Biochemist: How does a binder cover a helical surface where hydrophobic side chains lie among lysines, arginines and polar groups? That is the problem posed by this calponin-homology (CH) domain-containing protein from Adineta steineri.

The target sequence: MTSRNVRGGGAMGGGGAAKAGGEQGGNAAANPTTIKERLLAWCQQATQGYQHVNVTNFSSSWADGMAFCALVHHYLPTSINYEALNPKDRRKNFEIAFKAAEDHGCAPLLDVNDMIEMGNKPDWKCVFTYIQSLYKHFVMMPQAMAARAAATQAGSH

The starting 74-residue minibinder: DRIDFLIERIEYVLEKLRKKKSRRAQRWARFLEEFLRELEEAKRRGEEISQEEFELIRFLLEIIREFVEDERSQ

The predicted pose of the binder on its target:
């Protein structure tokens, strides 16, 4: 359980999720395909019901920026006017999503220009790395971050 | 332990990232530097991470390591 470190790196919350074991005790138990599938399922669940979004991978599904906007809007609904977005305005979509996430403290791991240059099939490693950092911020640390927000007014620095 | 393992893996990847001049490598290095500080603080407090979180972080670091090795000429 992390104590309080606002802004400068408070994306780490680990212990709040109460995962305590139940694994087979082995490095060999981890399956990279299963890890990718779990993160993909999270993206699908978080973006369920969003118009123009159908996440099926960590590449082309993200190429027009709408999936990033939907994912960020799901956790930060006041940060993005989703109904006003246009799938054809890719640069603007990336700018809106990445700015909203960064303003909330997510690490700015993707560059708008890089996404535009990669075109319709962006490098899945770049997309995956950013999405996993969002998962760390919005899911792995949600109780710690929410508790910090509630406690920050009390001077728990 | 899990935190010590992750710290060592992050330090290895950081050494490689810091040698890169690209904006992406610099951003990823800064992210990992912050992550390293968070893990060191968790270690000082005697905190633990779950097996699920450990596996996710290990996989992330492997992806970043592959990126560093693929970008070696850039």

Structural biologist: Its second and third helices lay nonpolar side chains against the target, with salt bridges around them. All structures and effects here are computed, each effect resting on how a structure prediction model rates the interface.

Biochemist: What does the first trial, F31Y, do?

Structural biologist: Predicted binding is greatly improved, making this the baseline. On helix 2, Tyr31 keeps phenylalanine's contacts with target Ala107, Leu109 and Ser133 and adds a hydrogen bond to Gln132. A hydroxyl plausibly suits this partly polar patch, though the binder also shifts, changing other contacts.

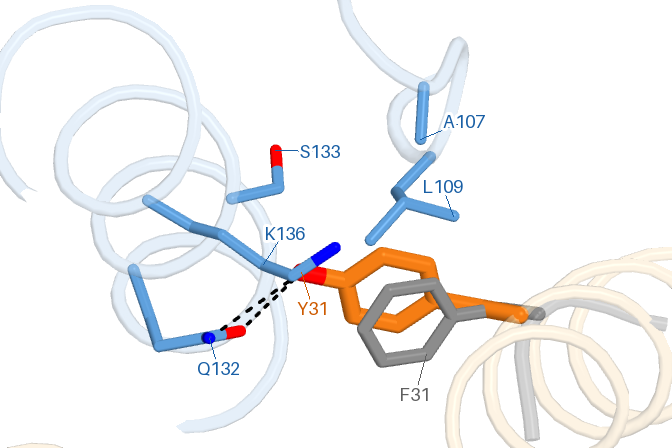
F31Y beside target Leu109, Gln132 and Ser133, with the old side chain gray (superposed on the new pose), the new orange and target residues blue. Only one of the repeated predictions is pictured each time, with dashes for its possible hydrogen bonds; the text counts only contacts that most of the models share.

Biochemist: Next, R37V with I63L?

Structural biologist: The pair scores below the baseline. Binder position 37 has no lasting target contact, while Leu63 on helix 3 meets target Trp124, Lys125 and Phe128, as isoleucine does. Altered branching might fit less well, but the contacts don't show why.

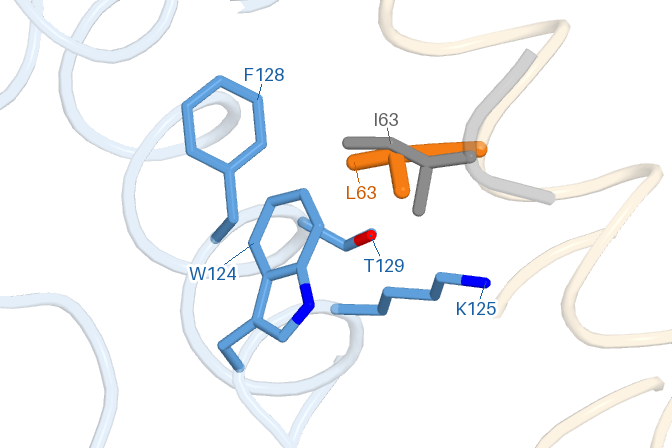
I63L beside target Trp124, Lys125 and Phe128.

Biochemist: And E38H with E55Y?

Structural biologist: Predicted binding is reduced. The binder gives up salt bridges from Glu38 to target Lys136 and from Glu55 to target Arg38. His38 finds no steady partner, and Tyr55 rests against target Ala30 and Ile35. Lost charge pairing may contribute.

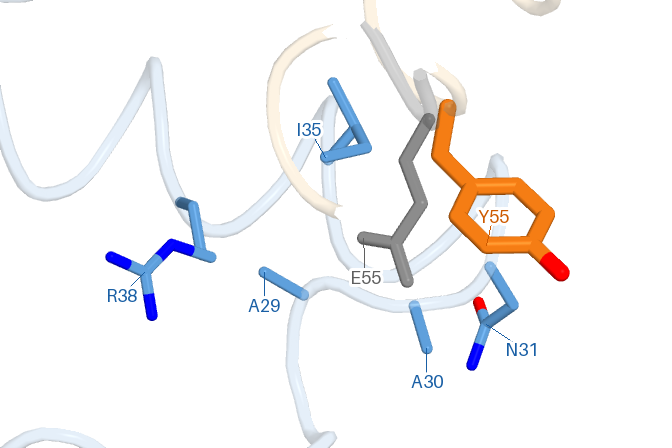
E55Y near target Ala30, Ile35 and Arg38.

Biochemist: What about E52H with E55T?

Structural biologist: They are predicted to impair binding severely. His52 retains glutamate's hydrogen bond to target Tyr135, but Thr55 trades the bridge to target Arg38 for contact with Ile35. The binder also moves, leaving the cause uncertain.

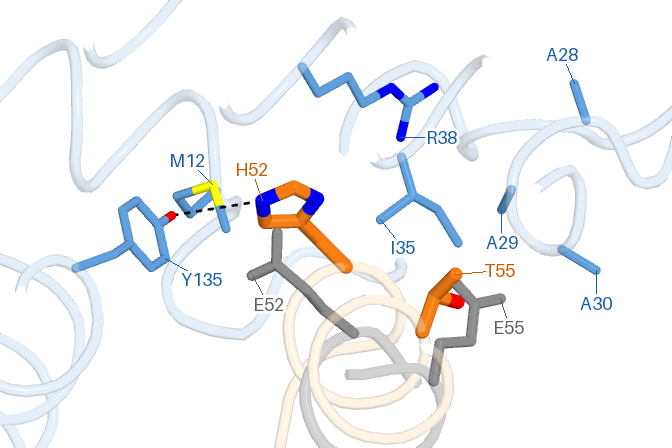
E52H and E55T near target Ile35, Arg38 and Tyr135.

Biochemist: S50I with I63M?

Structural biologist: This scores far below the baseline. Loop position 50 stays off the target, and Met63 keeps isoleucine's neighbors. The binder shifts, and its Glu52 and Glu55 lose their polar links. Flexible methionine may seat helix 3 less firmly, or the loop mutation may disturb it.

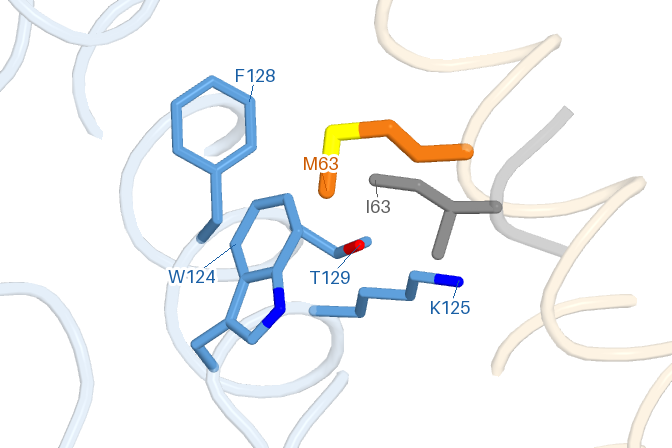
I63M beside target Trp124, Lys125 and Phe128.

Biochemist: How do W28Y and E34D fare?

Structural biologist: Predicted binding is improved, and both enter the baseline. On helix 2, Tyr28 keeps tryptophan's contacts with target Leu109 and Thr129 but leaves Cys126. Position 34 has no steady partner either way. The smaller ring may fit better, though neither mutation is tested alone.

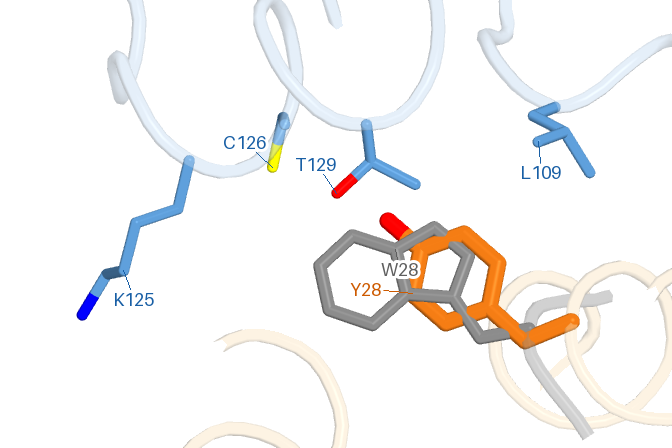
W28Y beside target Leu109, Cys126 and Thr129.

Biochemist: Then V13I with I57H?

Structural biologist: These are predicted to improve binding, and both are kept. Position 13, on helix 1, stays clear of the target. On helix 3, where Ile57 has no steady contact, His57 hydrogen-bonds to target Gln132 and lies against Lys136 and Met140, while binder Tyr31 loses its bond to Gln132. A polar ring seems suited to this mixed surface, although Ile13 could help indirectly.

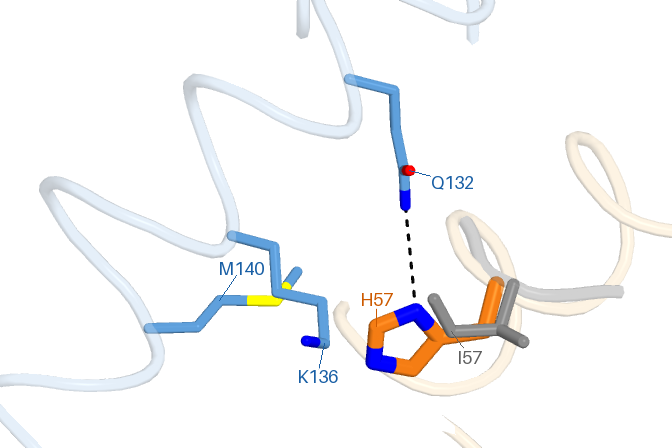
I57H near target Gln132, Lys136 and Met140, with the old binder superposed.

Biochemist: F35V with E52F?

Structural biologist: Predicted binding is essentially unchanged, so the baseline stands. Val35 still touches target Lys136. Phe52 spreads over target Ile35, Arg38 and Tyr135, where glutamate only grazes Arg38, but binder Glu55 and His57 lose their polar links. Gains and losses may cancel.

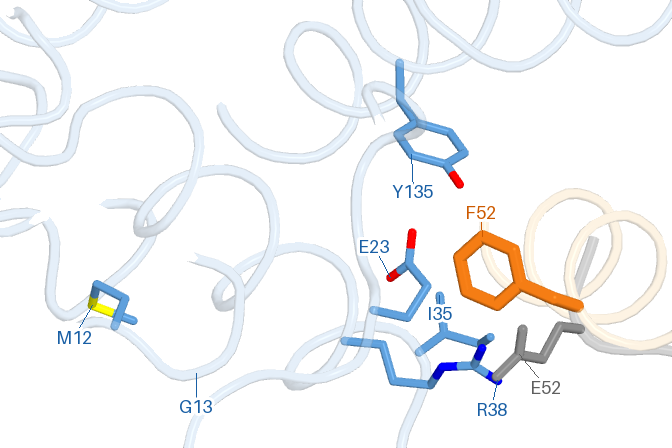
E52F near target Ile35, Arg38 and Tyr135.

Biochemist: F35Y with I63Q?

Structural biologist: Predicted binding is sharply reduced. Tyr35 keeps phenylalanine's contact with target Lys136, whereas Gln63 only brushes target Trp124, Lys125 and Thr129 and leaves Phe128. An amide probably replaces isoleucine poorly against aromatic rings.

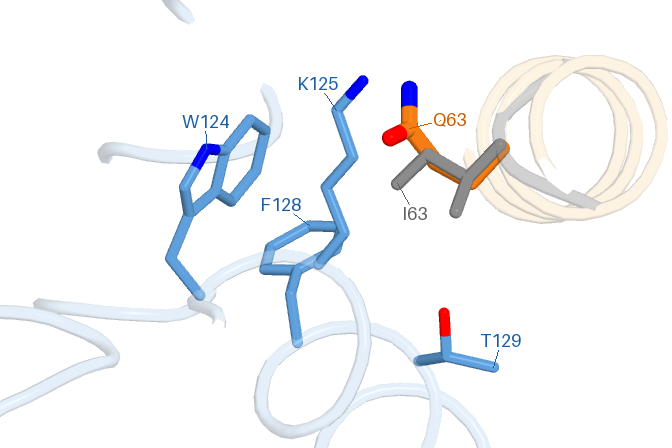
I63Q beside target Trp124, Lys125, Phe128 and Thr129.

Biochemist: What happens with R45E and H57M?

Structural biologist: They score below the baseline. Glu45 removes a like-charge approach to target Arg148, but also the contact itself, and binder Glu47 loses touch there too. Met57 meets target Gln132 and Lys136 without histidine's hydrogen bond or its contact with Met140. Either mutation could be responsible.

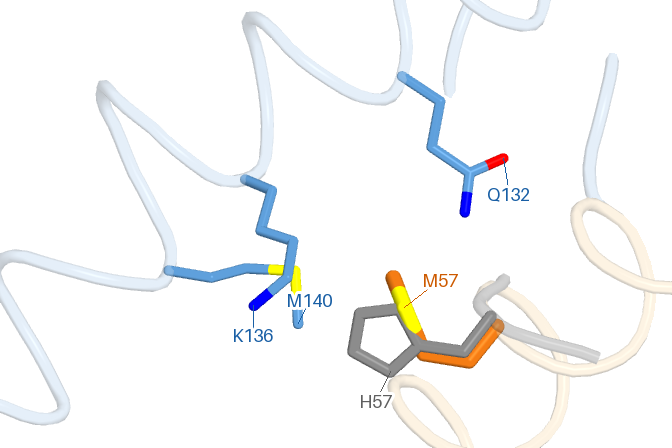
H57M near target Gln132, Lys136 and Met140.

Biochemist: Y28Q with I64H?

Structural biologist: A large reduction in binding is predicted. Gln28 scarcely reaches target Leu109, where tyrosine covers both it and Thr129. His64 touches target Thr129, as isoleucine does. Both mutations replace hydrophobic surface with more polar groups, which likely suits this patch poorly.

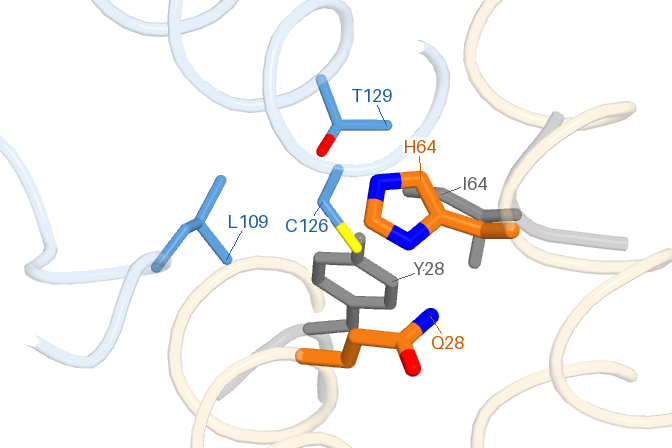
Y28Q and I64H near target Leu109 and Thr129.

Biochemist: R24Y with R27F?

Structural biologist: These score well below the baseline, by a wide margin. Tyr24 settles against target Met118, Asp123 and Cys126, where arginine makes only glancing contact. Phe27 exchanges the salt bridge to target Asp111 for nonpolar contacts around Leu110. The binder shifts and its Tyr28 leaves target Leu109 and Thr129, so the new rings may displace a useful one.

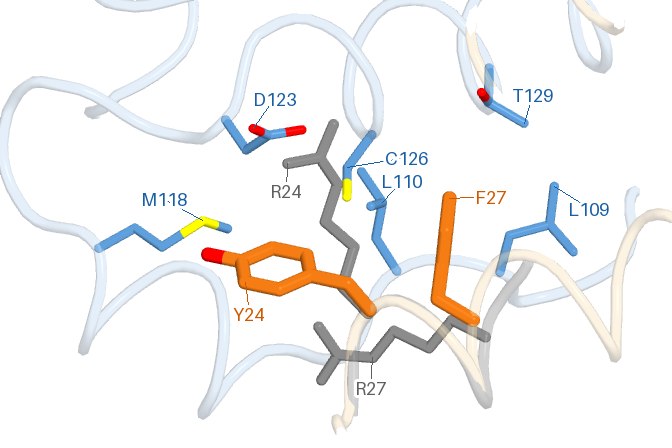
R24Y and R27F near target Leu109, Met118 and Cys126, with the old binder superposed.

Biochemist: And L56F alone?

Structural biologist: It scores about level with the baseline. Leu56 touches target Tyr135 and Met140; phenylalanine keeps Met140 and reaches Ile35, Arg38, Leu39 and Gln132. Binder His57 loses its hydrogen bond, perhaps offsetting the broader contact.

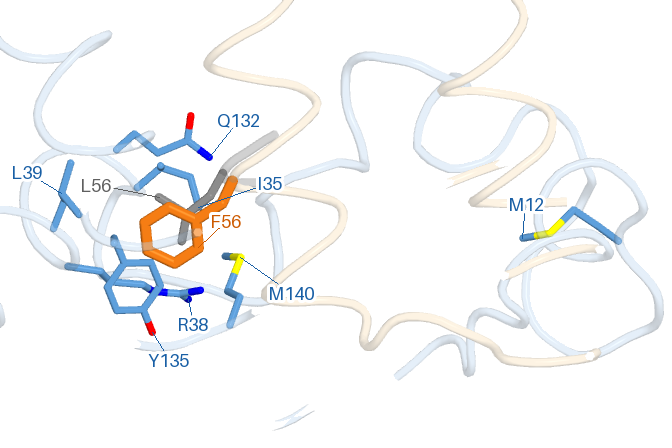
L56F among target Ile35, Leu39, Gln132 and Met140.

Biochemist: E52L?

Structural biologist: Predicted binding hardly changes. Leu52 leans on target Arg38 more than glutamate does, while binder Glu55 loses its bridge to that arginine. The bridge appears dispensable here.

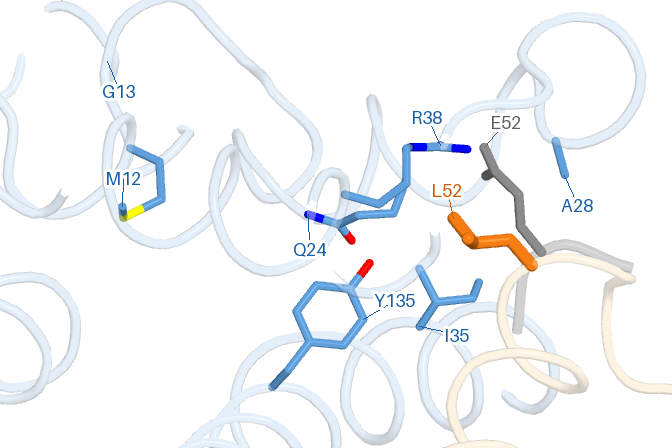
E52L near target Arg38 and Tyr135.

Biochemist: R24Q with R27K?

Structural biologist: Predicted binding is effectively unchanged. The bridge to target Asp111 goes, but Gln24 and Lys27 hydrogen-bond to the target backbone at Leu109 and Pro108, respectively. This loop seems to accept different flexible polar partners.

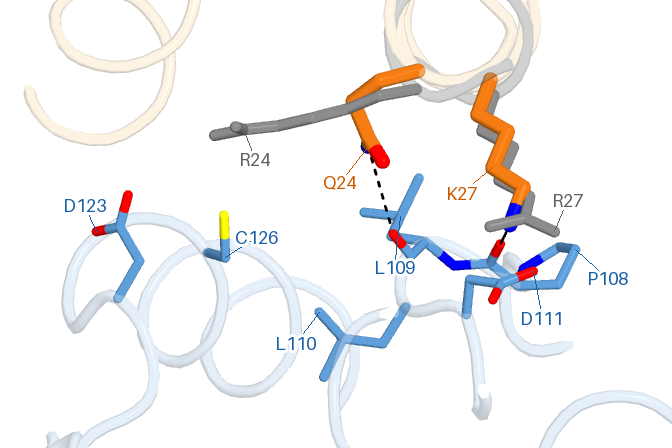
R24Q and R27K near target Pro108, Leu109 and Asp111.

Biochemist: E52D with L56G?

Structural biologist: The score stays near the baseline. Asp52 forms a salt bridge with target Arg38, while Gly56 gives up leucine's contacts with target Tyr135 and Met140, and the binder shifts. The new bridge may compensate, or leucine may contribute little.

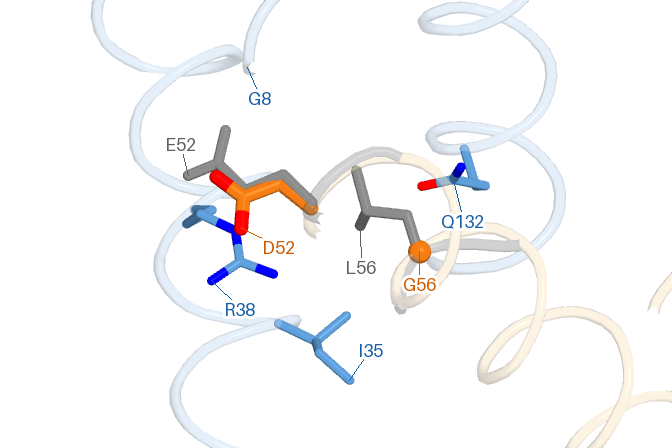
E52D and L56G near target Ile35, Arg38 and Gln132, with the old binder superposed.

Biochemist: E55Y with L56A?

Structural biologist: No clear change in binding is predicted. The binder shifts, Tyr55 swaps the bridge to target Arg38 for contacts with Ala29 and Ala30, and Ala56 only skims target Ile35 and Gln132. Tolerance of Tyr55 points toward E38H in the earlier pairing, though the backgrounds differ.

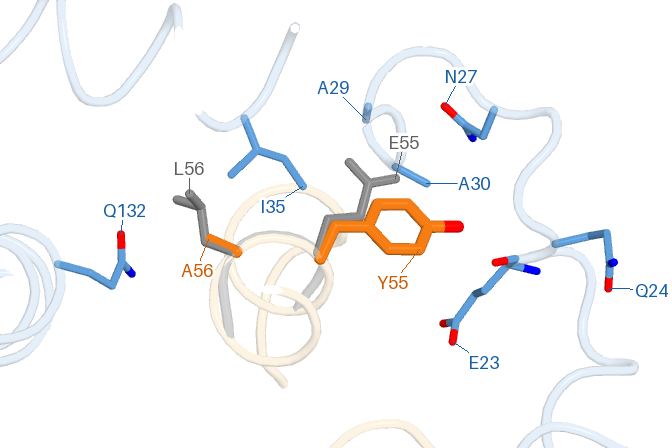
E55Y and L56A near target Ala29, Ala30 and Gln132, with the old binder superposed.

Biochemist: And E53D?

Structural biologist: Predicted binding stays about the same. The shorter acid still touches target Met140 despite a shift in pose, suggesting that its length matters little.

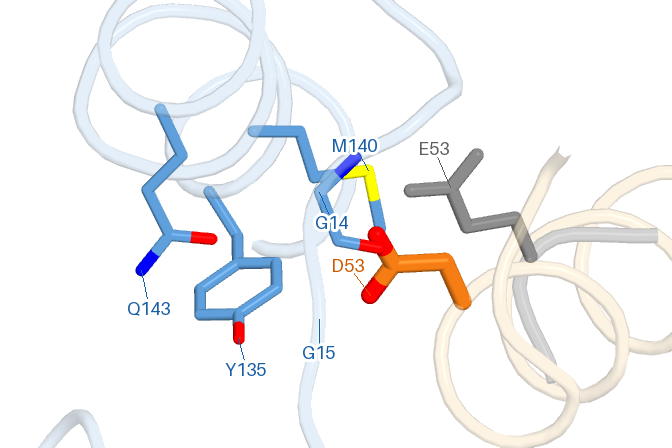
E53D near target Met140.

Biochemist: Which design comes out best overall?

Structural biologist: The baseline carrying V13I, W28Y, F31Y, E34D and I57H. It scores far above the start, with a confidently predicted interface.

Its sequence: DRIDFLIERIEYILEKLRKKKSRRAQRYARYLEDFLRELEEAKRRGEEISQEEFELHRFLLEIIREFVEDERSQ

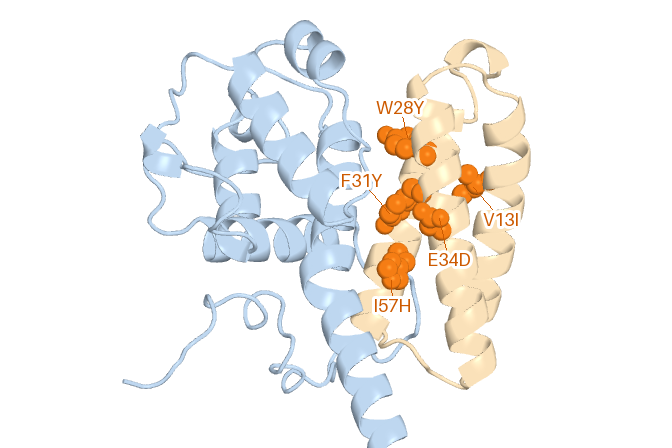
The final complex, with the target pale blue, the binder pale orange and mutated side chains as orange spheres.

Biochemist: So what does this target want from a binder?

Structural biologist: The predictions favor tyrosines at binder positions 28 and 31 beside target Leu109, and a polar ring at 57 near target Gln132. Only Tyr31's benefit is isolated. They also favor a hydrophobic face on helix 3: Phe59 and Leu60, which are never varied, Ile64, and Ile63 against target Trp124 and Phe128. Every replacement of Ile63 scores lower, though always alongside another mutation.

Around that core, binder Glu38 and Glu66 pair with target Lys136 and Lys125, and position 27 appears to suit a flexible basic residue. Positions 52, 53, 55 and 56 tolerate some variation, but extra contact there brings no predicted gain. The predictions argue against glutamine at 28 or 63, and against aromatic rings at 24 and 27 together.